Edits to a nanobody against a Cytophagales SmpA/OmlA domain lipoprotein

Target, the SmpA/OmlA domain-containing lipoprotein: MRFISKISFCLLLLASSCTPPSSIGGLDLEIWRGDRGACKGQRAALEENLVSVKPGLLGKSSNEIGRLFGAPDIQQLGKRNLKTYIYFLESGPHCTDKKLVSQSKKAVFRFNAVSLLTEINIQQAMPE

Starting binder, a 121-residue nanobody: QVQLVESGGGLVQAGGSLRLSCAASGYTSSIVVIGWFRQAPGKEREGVAAMRLSDDLPLYADSVKGRFTISRDKGKNTVYLQMDSLKPEDTATYYCAAMEVTRSGTAKYHWGQGTQVTVSS

A model of the two together, with the target as the first chain:
């Protein structure tokens, strides 16, 4: 039993001492995480910075993306159970009712079967 | 240009083991992941295991966790897939793949020619 306790204790200490990064490249992650659903209208100004850091994000795990960008506004299990994180860039109907599907501009993060980020697309249509 | 050559495939009975090797050459700094995909007849190619080159982080598809182990020998530029407790469902052509991140922020895959794994019941 002591091996499990030592590993768990060390992991908990590391997690409790860390704060999420405030930025990556030129992208302000504090503003990003604070504007869930883009409902404060702040994420739209971050779109250019997201595009610029996009190459450095490919190959990160879904857990790493969640630590950086916060919980996705929508998480989908798509075809073949592949994970998709959706972050709105513009406000819309989803801001008044979370169950409403919105055609507002969004960043779509697609992960492969081993949960590595392989694609980020910015689009205004319903994600597939 | 990166080149990938797989070896170690074969015929094995269910419950058996195989070790695949991927000899890689011509790496560029834009290659961020090397790993294994598989394709069974009539199915789409699917990711099996991957290793992130920056920190040697191993990642697995749920269907192989606990049975397959990916590893790397940096001195030989070789990535291995140890496959234990093999099932007939693991029968496929196994491909080594390297993921390049382009300057435009897209993933580009480089593929080996594949090695056949057949698991008999």
């Amino acid at each position: 039993m002591r091996f499990i306790s030592k590993i768990s204790f060390c992991l908990l200490l590391l997690a409790s001492s860390c704060t999420p990064p405030s930025s990556i490249g030129g992208l302000d992650l504090e503003i990003w995480r604070g504007d869930r659903g883009a409902c404060k209208g702040q994420r739209a100004a971050l779109e250019e910075n997201l595009v610029s850091v996009k190459p450095g994000l490919l190959g990160k795990s879904s857990n790493e993306i969640g630590r950086l960008f916060g919980a996705p506004d929508i998480q989908q299990l798509g075809k073949r159970n592949l994970k998709t994180y959706i972050y709105f860039l513009e406000s819309g109907p989803h801001c008044t009712d979370k169950k409403l599907v919105s055609q507002s501009k969004k960043a779509v993060f697609r992960f492969n079967a081993v949960s590595l980020l392989t694609e980020i697309n910015i689009q205004q249509a319903m994600p597939e | 240009q990166v080149q990938l050559v797989e070896s170690g495939g074969g015929l094995v009975q269910a419950g058996g083991s195989l070790r695949l090797s991927c000899a890689a050459s011509g790496y560029t700094s834009s290659i961020v992941v090397i790993g294994w995909f598989r394709q069974a007849p009539g199915k789409e190619r699917e990711g099996v295991a991957a290793m992130r080159l920056s920190d040697d982080l191993p990642l697995y598809a749920d269907s192989v966790k606990g049975r397959f182990t990916i590893s790397r020998d940096k001195g030989k530029n070789t990535v291995y897939l140890q496959m234990d407790s093999l099932k007939p469902e693991d029968t496929a052509t196994y491909y080594c793949a390297a993921m390049e991140v382009t300057r435009s922020g897209t993933a580009k895959y480089h593929w080996g020619q594949g090695t056949q794994v057949t698991v008999s019941s």

The target site combined helix residues Lys54, Pro55 and Glu64, a loop from Leu58 to Ser61, Arg80, and a strand-and-loop stretch from Asn112 to Ile120. Initially, binder Val33, Leu59 and Val101 rested on its hydrophobic side chains, while binder Glu44 and Arg52 formed salt bridges with target Arg80 and Glu64, respectively. Numbering ran sequentially along each chain, not by an antibody scheme.

All structures and binding changes here were computed, not measured. Each mutant was made from the baseline, the best design so far, and compared with it.

The first mutant changed valine 33 to leucine in CDR1, and glycine 105 to phenylalanine and alanine 107 to leucine in CDR3. Val33 had rested on target Leu116, Gly105 had grazed target Lys54, Pro55 and Leu58, and Ala107 had brushed target Leu58 and Thr118. Predicted affinity worsened sharply. The complex could not be modelled reliably. Every edit added bulk, so crowding was plausible, but none could be singled out.

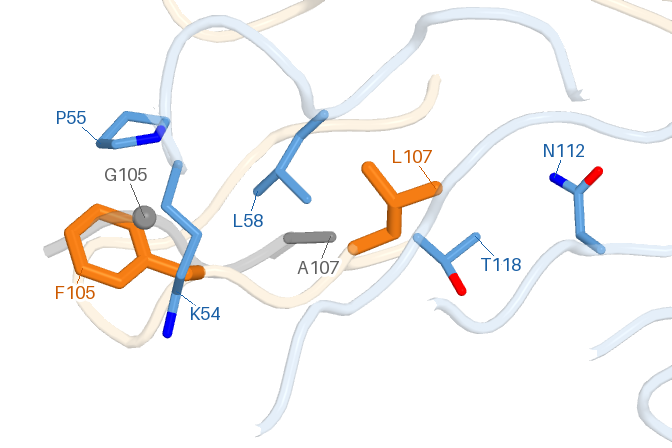
Glycine 105 to phenylalanine and alanine 107 to leucine near target Lys54, Leu58 and Thr118, with old side chains gray, new ones orange and target residues blue. In every panel, a dashed line is a polar contact in that particular model; a bond that most other predictions lack is treated as absent in the text.

Next came alanine 50 to aspartate in CDR2, with valine 101 to tryptophan and tyrosine 109 to serine in CDR3. Val101 had sat against target Pro55 and Leu58; Ala50 had lightly met target Val114 and Leu116, and Tyr109 target Asn112 and Thr118. This mutant behaved as a badly compromised binder in the prediction. Its placement was uncertain. A charge beside hydrophobic residues, an oversized indole or the missing tyrosine ring could each have contributed.

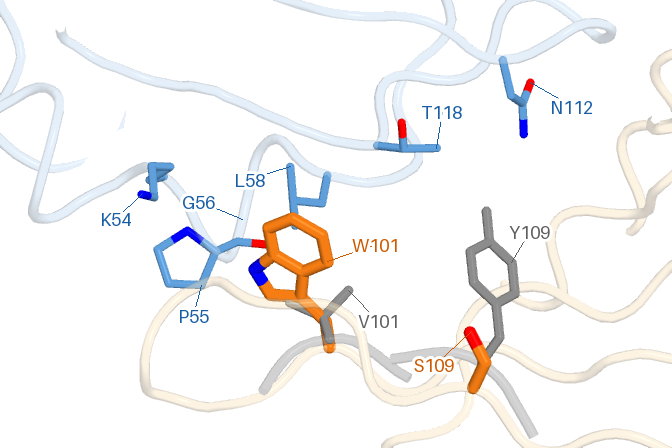
Valine 101 to tryptophan and tyrosine 109 to serine, overlaid on the baseline pose near target Pro55, Leu58 and Asn112.

Valine 101 to methionine was paired with threonine 106 to serine. The valine had contacted target Pro55 and Leu58, and the threonine had just reached Leu58. The mutant was predicted to bind far less tightly than the baseline. No dependable binding mode emerged. Methionine may have been too long, or the threonine's methyl group may have helped shape CDR3.

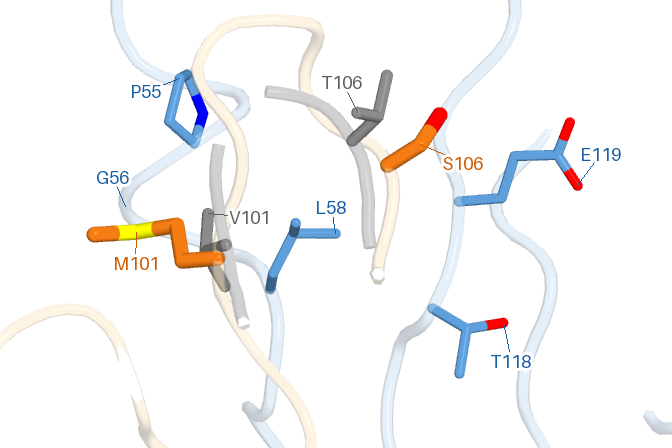
Valine 101 to methionine and threonine 106 to serine beside target Pro55, Leu58 and Glu119.

Valine 101 to alanine, alone, trimmed the side chain facing target Pro55 and Leu58. Relative to the baseline, predicted binding improved greatly. Ala101 kept only the Leu58 contact, but hydrogen bonds appeared further along CDR3: backbone to backbone from binder Gly105 to target Ile120 and from binder Ala107 to target Thr118, and from binder Tyr109 to target Asn112. The smaller residue apparently let the loop settle along the target strand. This mutant became the baseline.

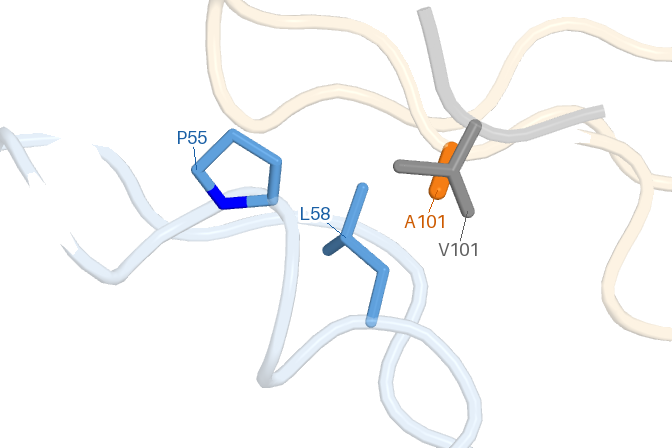
Valine 101 to alanine beside target Pro55 and Leu58.

In CDR2, leucine 59 to arginine replaced a side chain lying on target Val114 and Leu116. Predicted affinity was roughly maintained. Arg59 kept both contacts and hydrogen-bonded to the Val114 backbone. Its aliphatic stem probably stood in for leucine, while the cost of desolvating its charge may have offset the new bond. The baseline was unchanged.

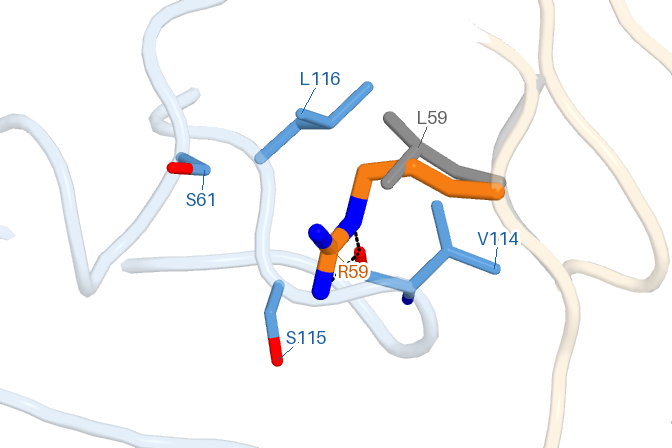
Leucine 59 to arginine near target Val114 and Leu116.

Another mutant combined alanine 50 to valine, leucine 59 to glutamine and, in CDR3, methionine 99 to proline. Leu59 had covered target Val114 and Leu116, with Ala50 at their fringe; Met99 had skimmed target Leu58, Gly59, Leu117 and Thr118. It was modelled as a much poorer binder. No trustworthy interface formed. Proline, which restricts the backbone and lacks an amide hydrogen, may have distorted CDR3, though the other edits could have shared the blame.

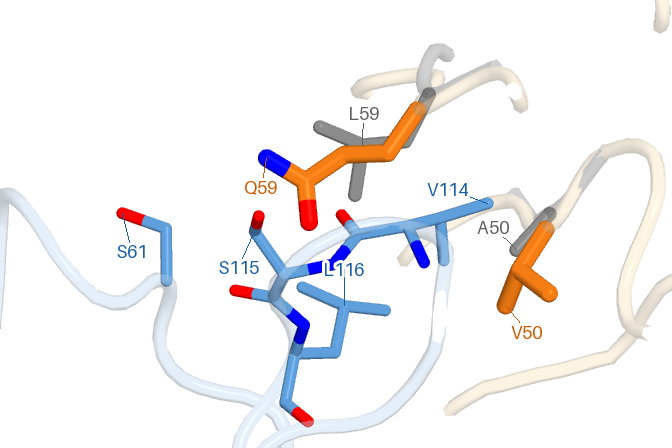
Leucine 59 to glutamine and alanine 50 to valine, overlaid on the baseline pose near target Val114 and Leu116.

Arginine 52 to tryptophan altered the CDR2 residue that hydrogen-bonded to the backbone of target Gly59 and formed a salt bridge with target Glu64. This mutant was expected to bind far more weakly than the baseline. Its position on the target was unresolved. A rigid, neutral indole cannot form that salt bridge, which suggested that the arginine anchored the interface.

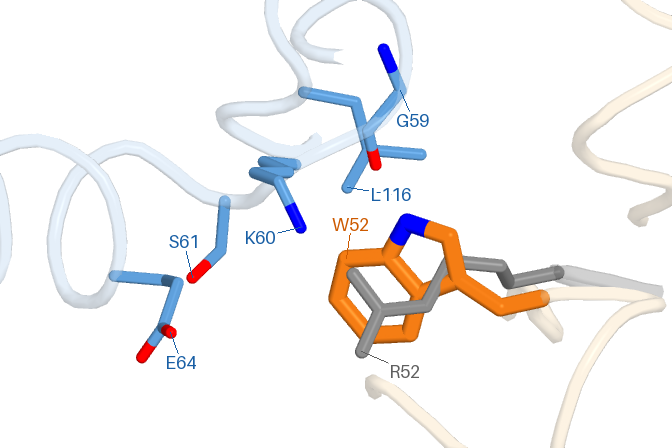
Arginine 52 to tryptophan near target Gly59 and Glu64.

Arginine 103 to glutamate reversed a charge in CDR3, at a residue that had only grazed target Pro55. Predicted binding persisted about unchanged. Glu103 made the same glancing contact, so charge seemed to matter little at this peripheral position. The edit was not kept.

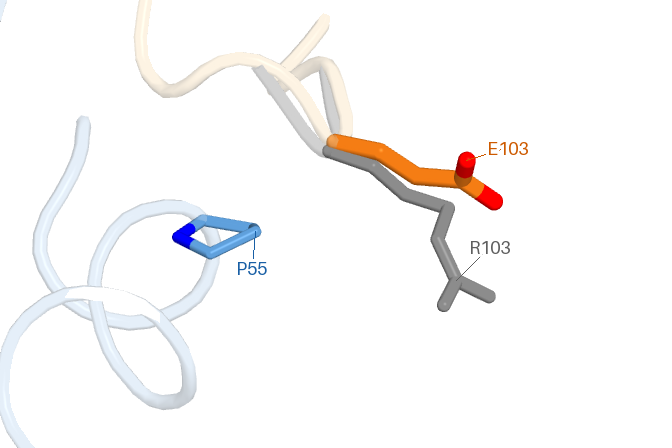
Arginine 103 to glutamate beside target Pro55.

Arginine 52 to proline came with glycine 105 to aspartate and tyrosine 109 to leucine. The old residues had bonded to target Gly59 and Glu64, the Ile120 backbone, and Asn112, respectively. Predicted affinity fell steeply. The model found no convincing arrangement. Losing the arginine may have sufficed, leaving the cost of the other edits unknown.

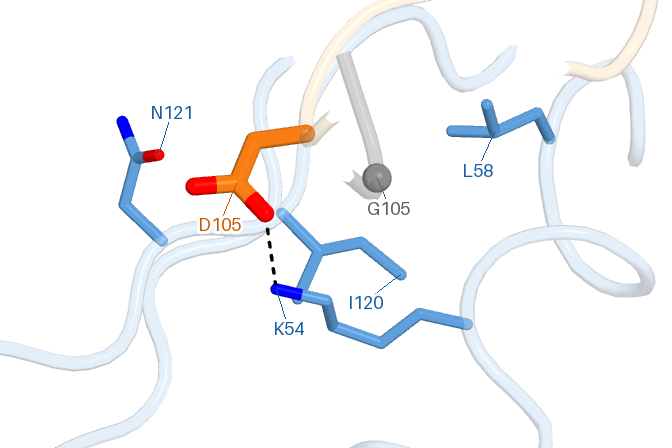
Glycine 105 to aspartate near target Lys54, Leu58 and Ile120.

Arginine 52 to leucine was tried with threonine 102 to isoleucine and threonine 106 to methionine. Arg52 had held target Gly59 and Glu64, Thr102 had brushed target Pro55 and Leu58, and Thr106 had leaned on target Glu119. The mutant behaved, by prediction, as a severely weakened binder. Its contacts could not be assigned. Leucine offered the arginine's partners neither charge nor a side-chain donor, a likely cause, though not an isolated one.

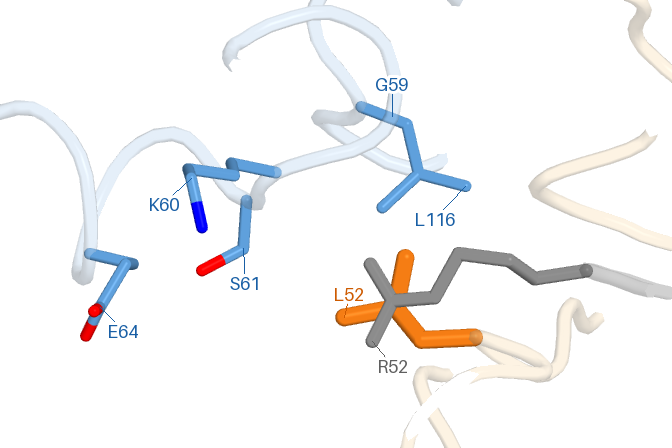
Arginine 52 to leucine near target Gly59 and Glu64.

Valine 32 to tryptophan in CDR1 accompanied arginine 52 to serine and glycine 105 to asparagine. Val32 had lain at the edge of target Leu58, Arg52 had engaged target Gly59 and Glu64, and Gly105 had paired with the backbone of target Ile120. Binding was computed to be far less tight than the baseline's. The docking was unreliable. Serine is polar but probably too short to replace arginine, and the other edits may have added crowding.

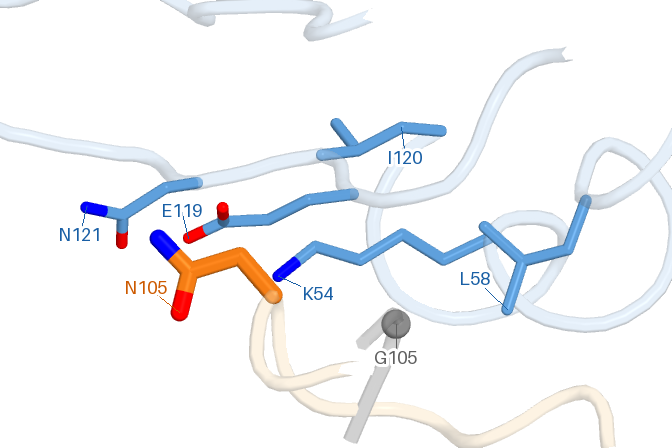
Glycine 105 to asparagine, overlaid on the baseline pose near target Lys54, Glu119 and Ile120.

Arginine 52 to lysine exchanged one cation for another at the contact with target Gly59 and Glu64. Predicted binding deteriorated greatly. Lys52 kept the Glu64 salt bridge and touched target Leu116, but lost the hydrogen bond to the Gly59 backbone. Charge alone thus appeared insufficient: arginine's broad guanidinium group could serve both partners at once.

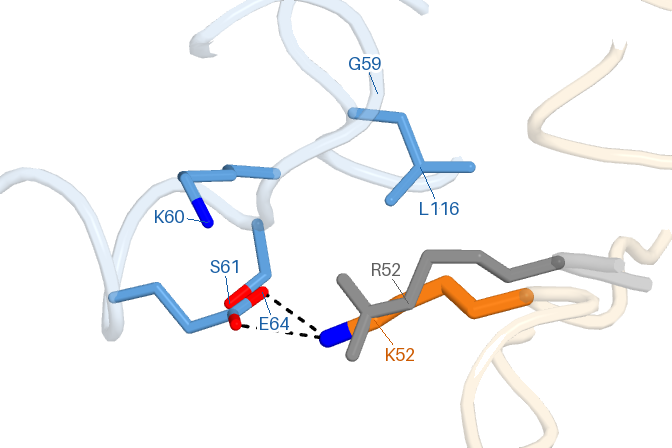
Arginine 52 to lysine near target Gly59, Glu64 and Leu116.

Arginine 52 to tryptophan returned alongside leucine 59 to tryptophan, replacing the partner of target Gly59 and Glu64 and the cover over target Val114 and Leu116. Modelled affinity worsened drastically. No credible complex resulted. The edit at 52 had done this alone, so the mutant said little about tryptophan at 59.

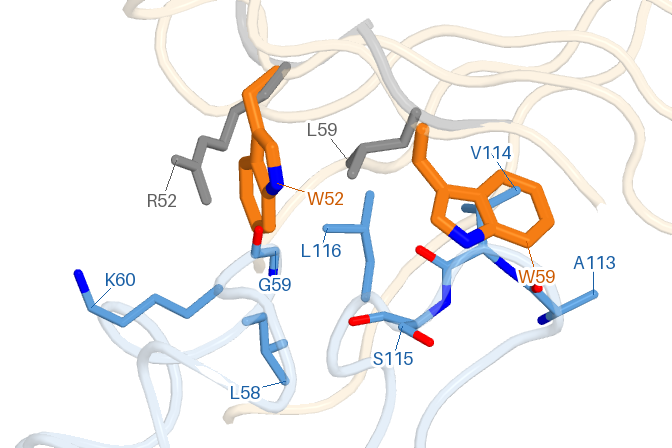
Arginine 52 to tryptophan and leucine 59 to tryptophan, overlaid on the baseline pose near target Gly59, Val114 and Leu116.

Threonine 102 to tyrosine enlarged a CDR3 residue in faint contact with target Pro55 and Leu58. The mutant was predicted to be a much weaker binder. It could not be placed with confidence. Such slight contacts did not explain the loss; the threonine may instead have supported the loop's conformation.

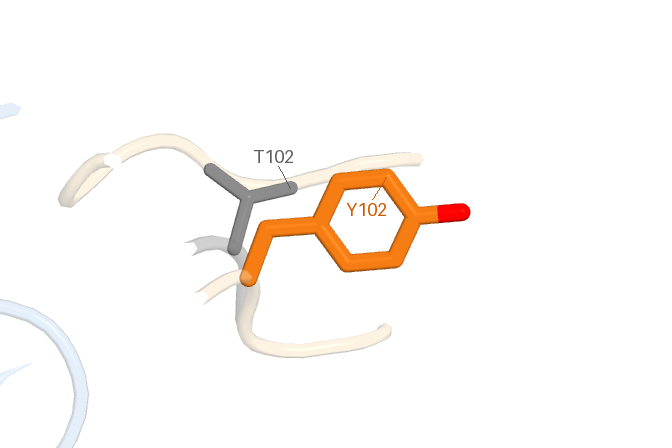
Threonine 102 to tyrosine, with no target residue close enough to be drawn.

Isoleucine 34 to valine in CDR1 joined alanine 101 to threonine and threonine 106 to isoleucine. Ile34 had made no lasting target contact, Ala101 had touched target Leu58, and Thr106 had rested on target Glu119. The mutant was predicted to bind more tightly than the baseline. The contact partners stayed the same, leaving the gain unexplained. Isoleucine may have better covered the aliphatic part of Glu119, but no edit could be credited separately. Since threonine is about as large as valine, size was probably not the whole story at 101. All three edits were carried forward.

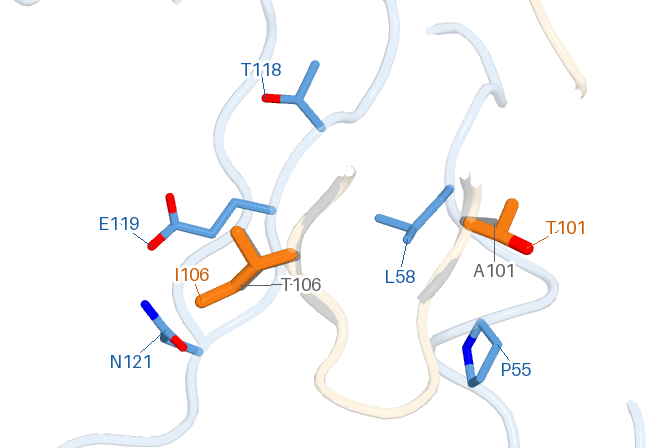
Threonine 106 to isoleucine and alanine 101 to threonine near target Leu58, Thr118 and Glu119.

Leucine 59 to tyrosine was combined with tyrosine 109 to phenylalanine. Leu59 had lain on target Val114 and Leu116, and Tyr109 had hydrogen-bonded to target Asn112. Relative to the baseline, computed binding improved. Tyr59 kept the leucine's contacts and extended to target Ser61, while Phe109 gave up the hydrogen bond and settled against target Thr118. Broader aromatic packing may have outweighed the lost bond. The pair entered the baseline together.

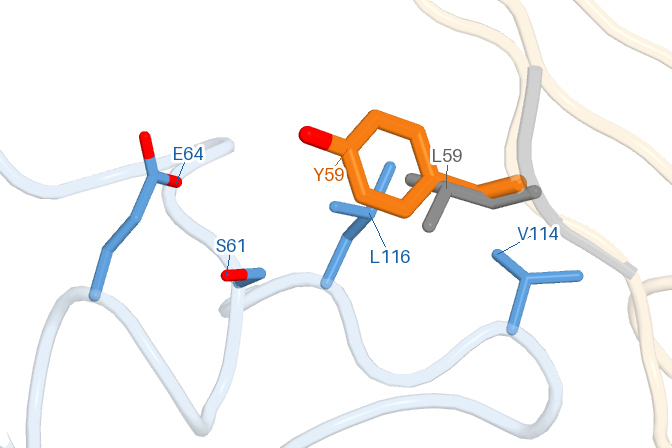
Leucine 59 to tyrosine near target Ser61, Val114 and Leu116.

Tyrosine 59 to asparagine removed the ring spanning target Ser61, Val114 and Leu116. Predicted affinity worsened. Asn59 still touched Val114 and Leu116 but no longer reached Ser61, and binder Arg52 lost its hydrogen bond to the target Gly59 backbone. The ring may therefore have both covered the patch and steadied the arginine. Tyr59 was retained.

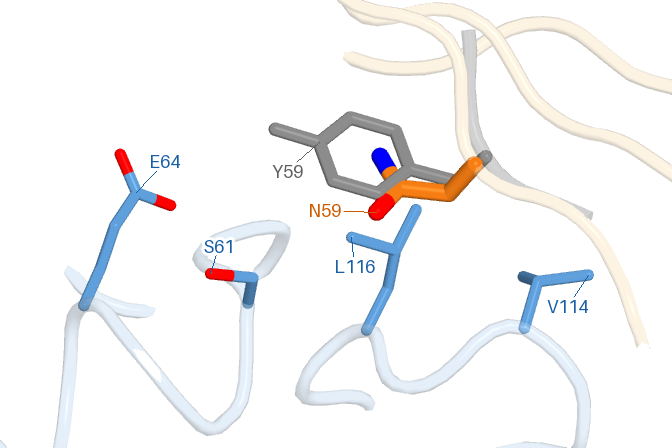
Tyrosine 59 to asparagine near target Ser61, Val114 and Leu116.

The best design carried Val34, Tyr59, Thr101, Ile106 and Phe109. It had a confidently modelled interface and was predicted to bind far better than the starting nanobody.

Its sequence: QVQLVESGGGLVQAGGSLRLSCAASGYTSSIVVVGWFRQAPGKEREGVAAMRLSDDLPYYADSVKGRFTISRDKGKNTVYLQMDSLKPEDTATYYCAAMETTRSGIAKFHWGQGTQVTVSS

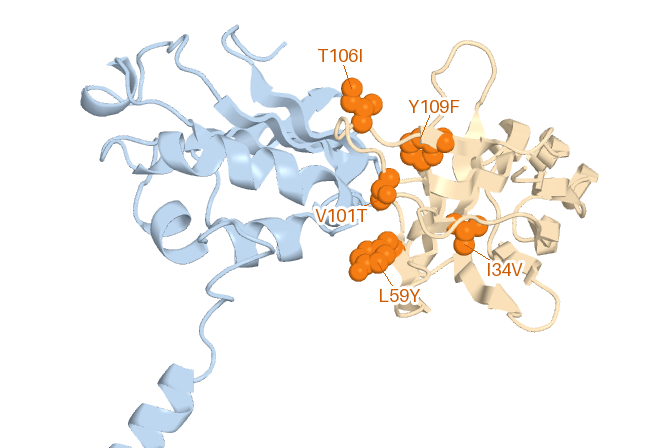
The whole final complex, with the target pale blue, the binder pale orange and side chains differing from the start as orange spheres.

Overall, the predictions favored arginine at binder position 52, bridging target Glu64 and the Gly59 backbone; even lysine was a poor substitute. At binder 59 they favored a side chain with ample nonpolar surface over target Val114 and Leu116, with tyrosine preferred to asparagine. Binder Val33 on target Leu116 and binder Glu44 opposite target Arg80 persisted, though neither was tested alone.

In CDR3 they favored alanine or threonine at 101 against target Leu58, and a loop whose Gly105 and Ala107 paired backbone to backbone with target Ile120 and Thr118. In the best design, binder Met99 also met target Leu58, Ser104 hydrogen-bonded to target Lys54, and hydrophobic Ile106 and Phe109 lay on target Glu119 and Thr118. Binder position 103 tolerated either charge. The predictions argued against replacing Arg52 or putting tyrosine at 102 and, less certainly because those edits came in groups, against large residues at 101 or any side chain at 105.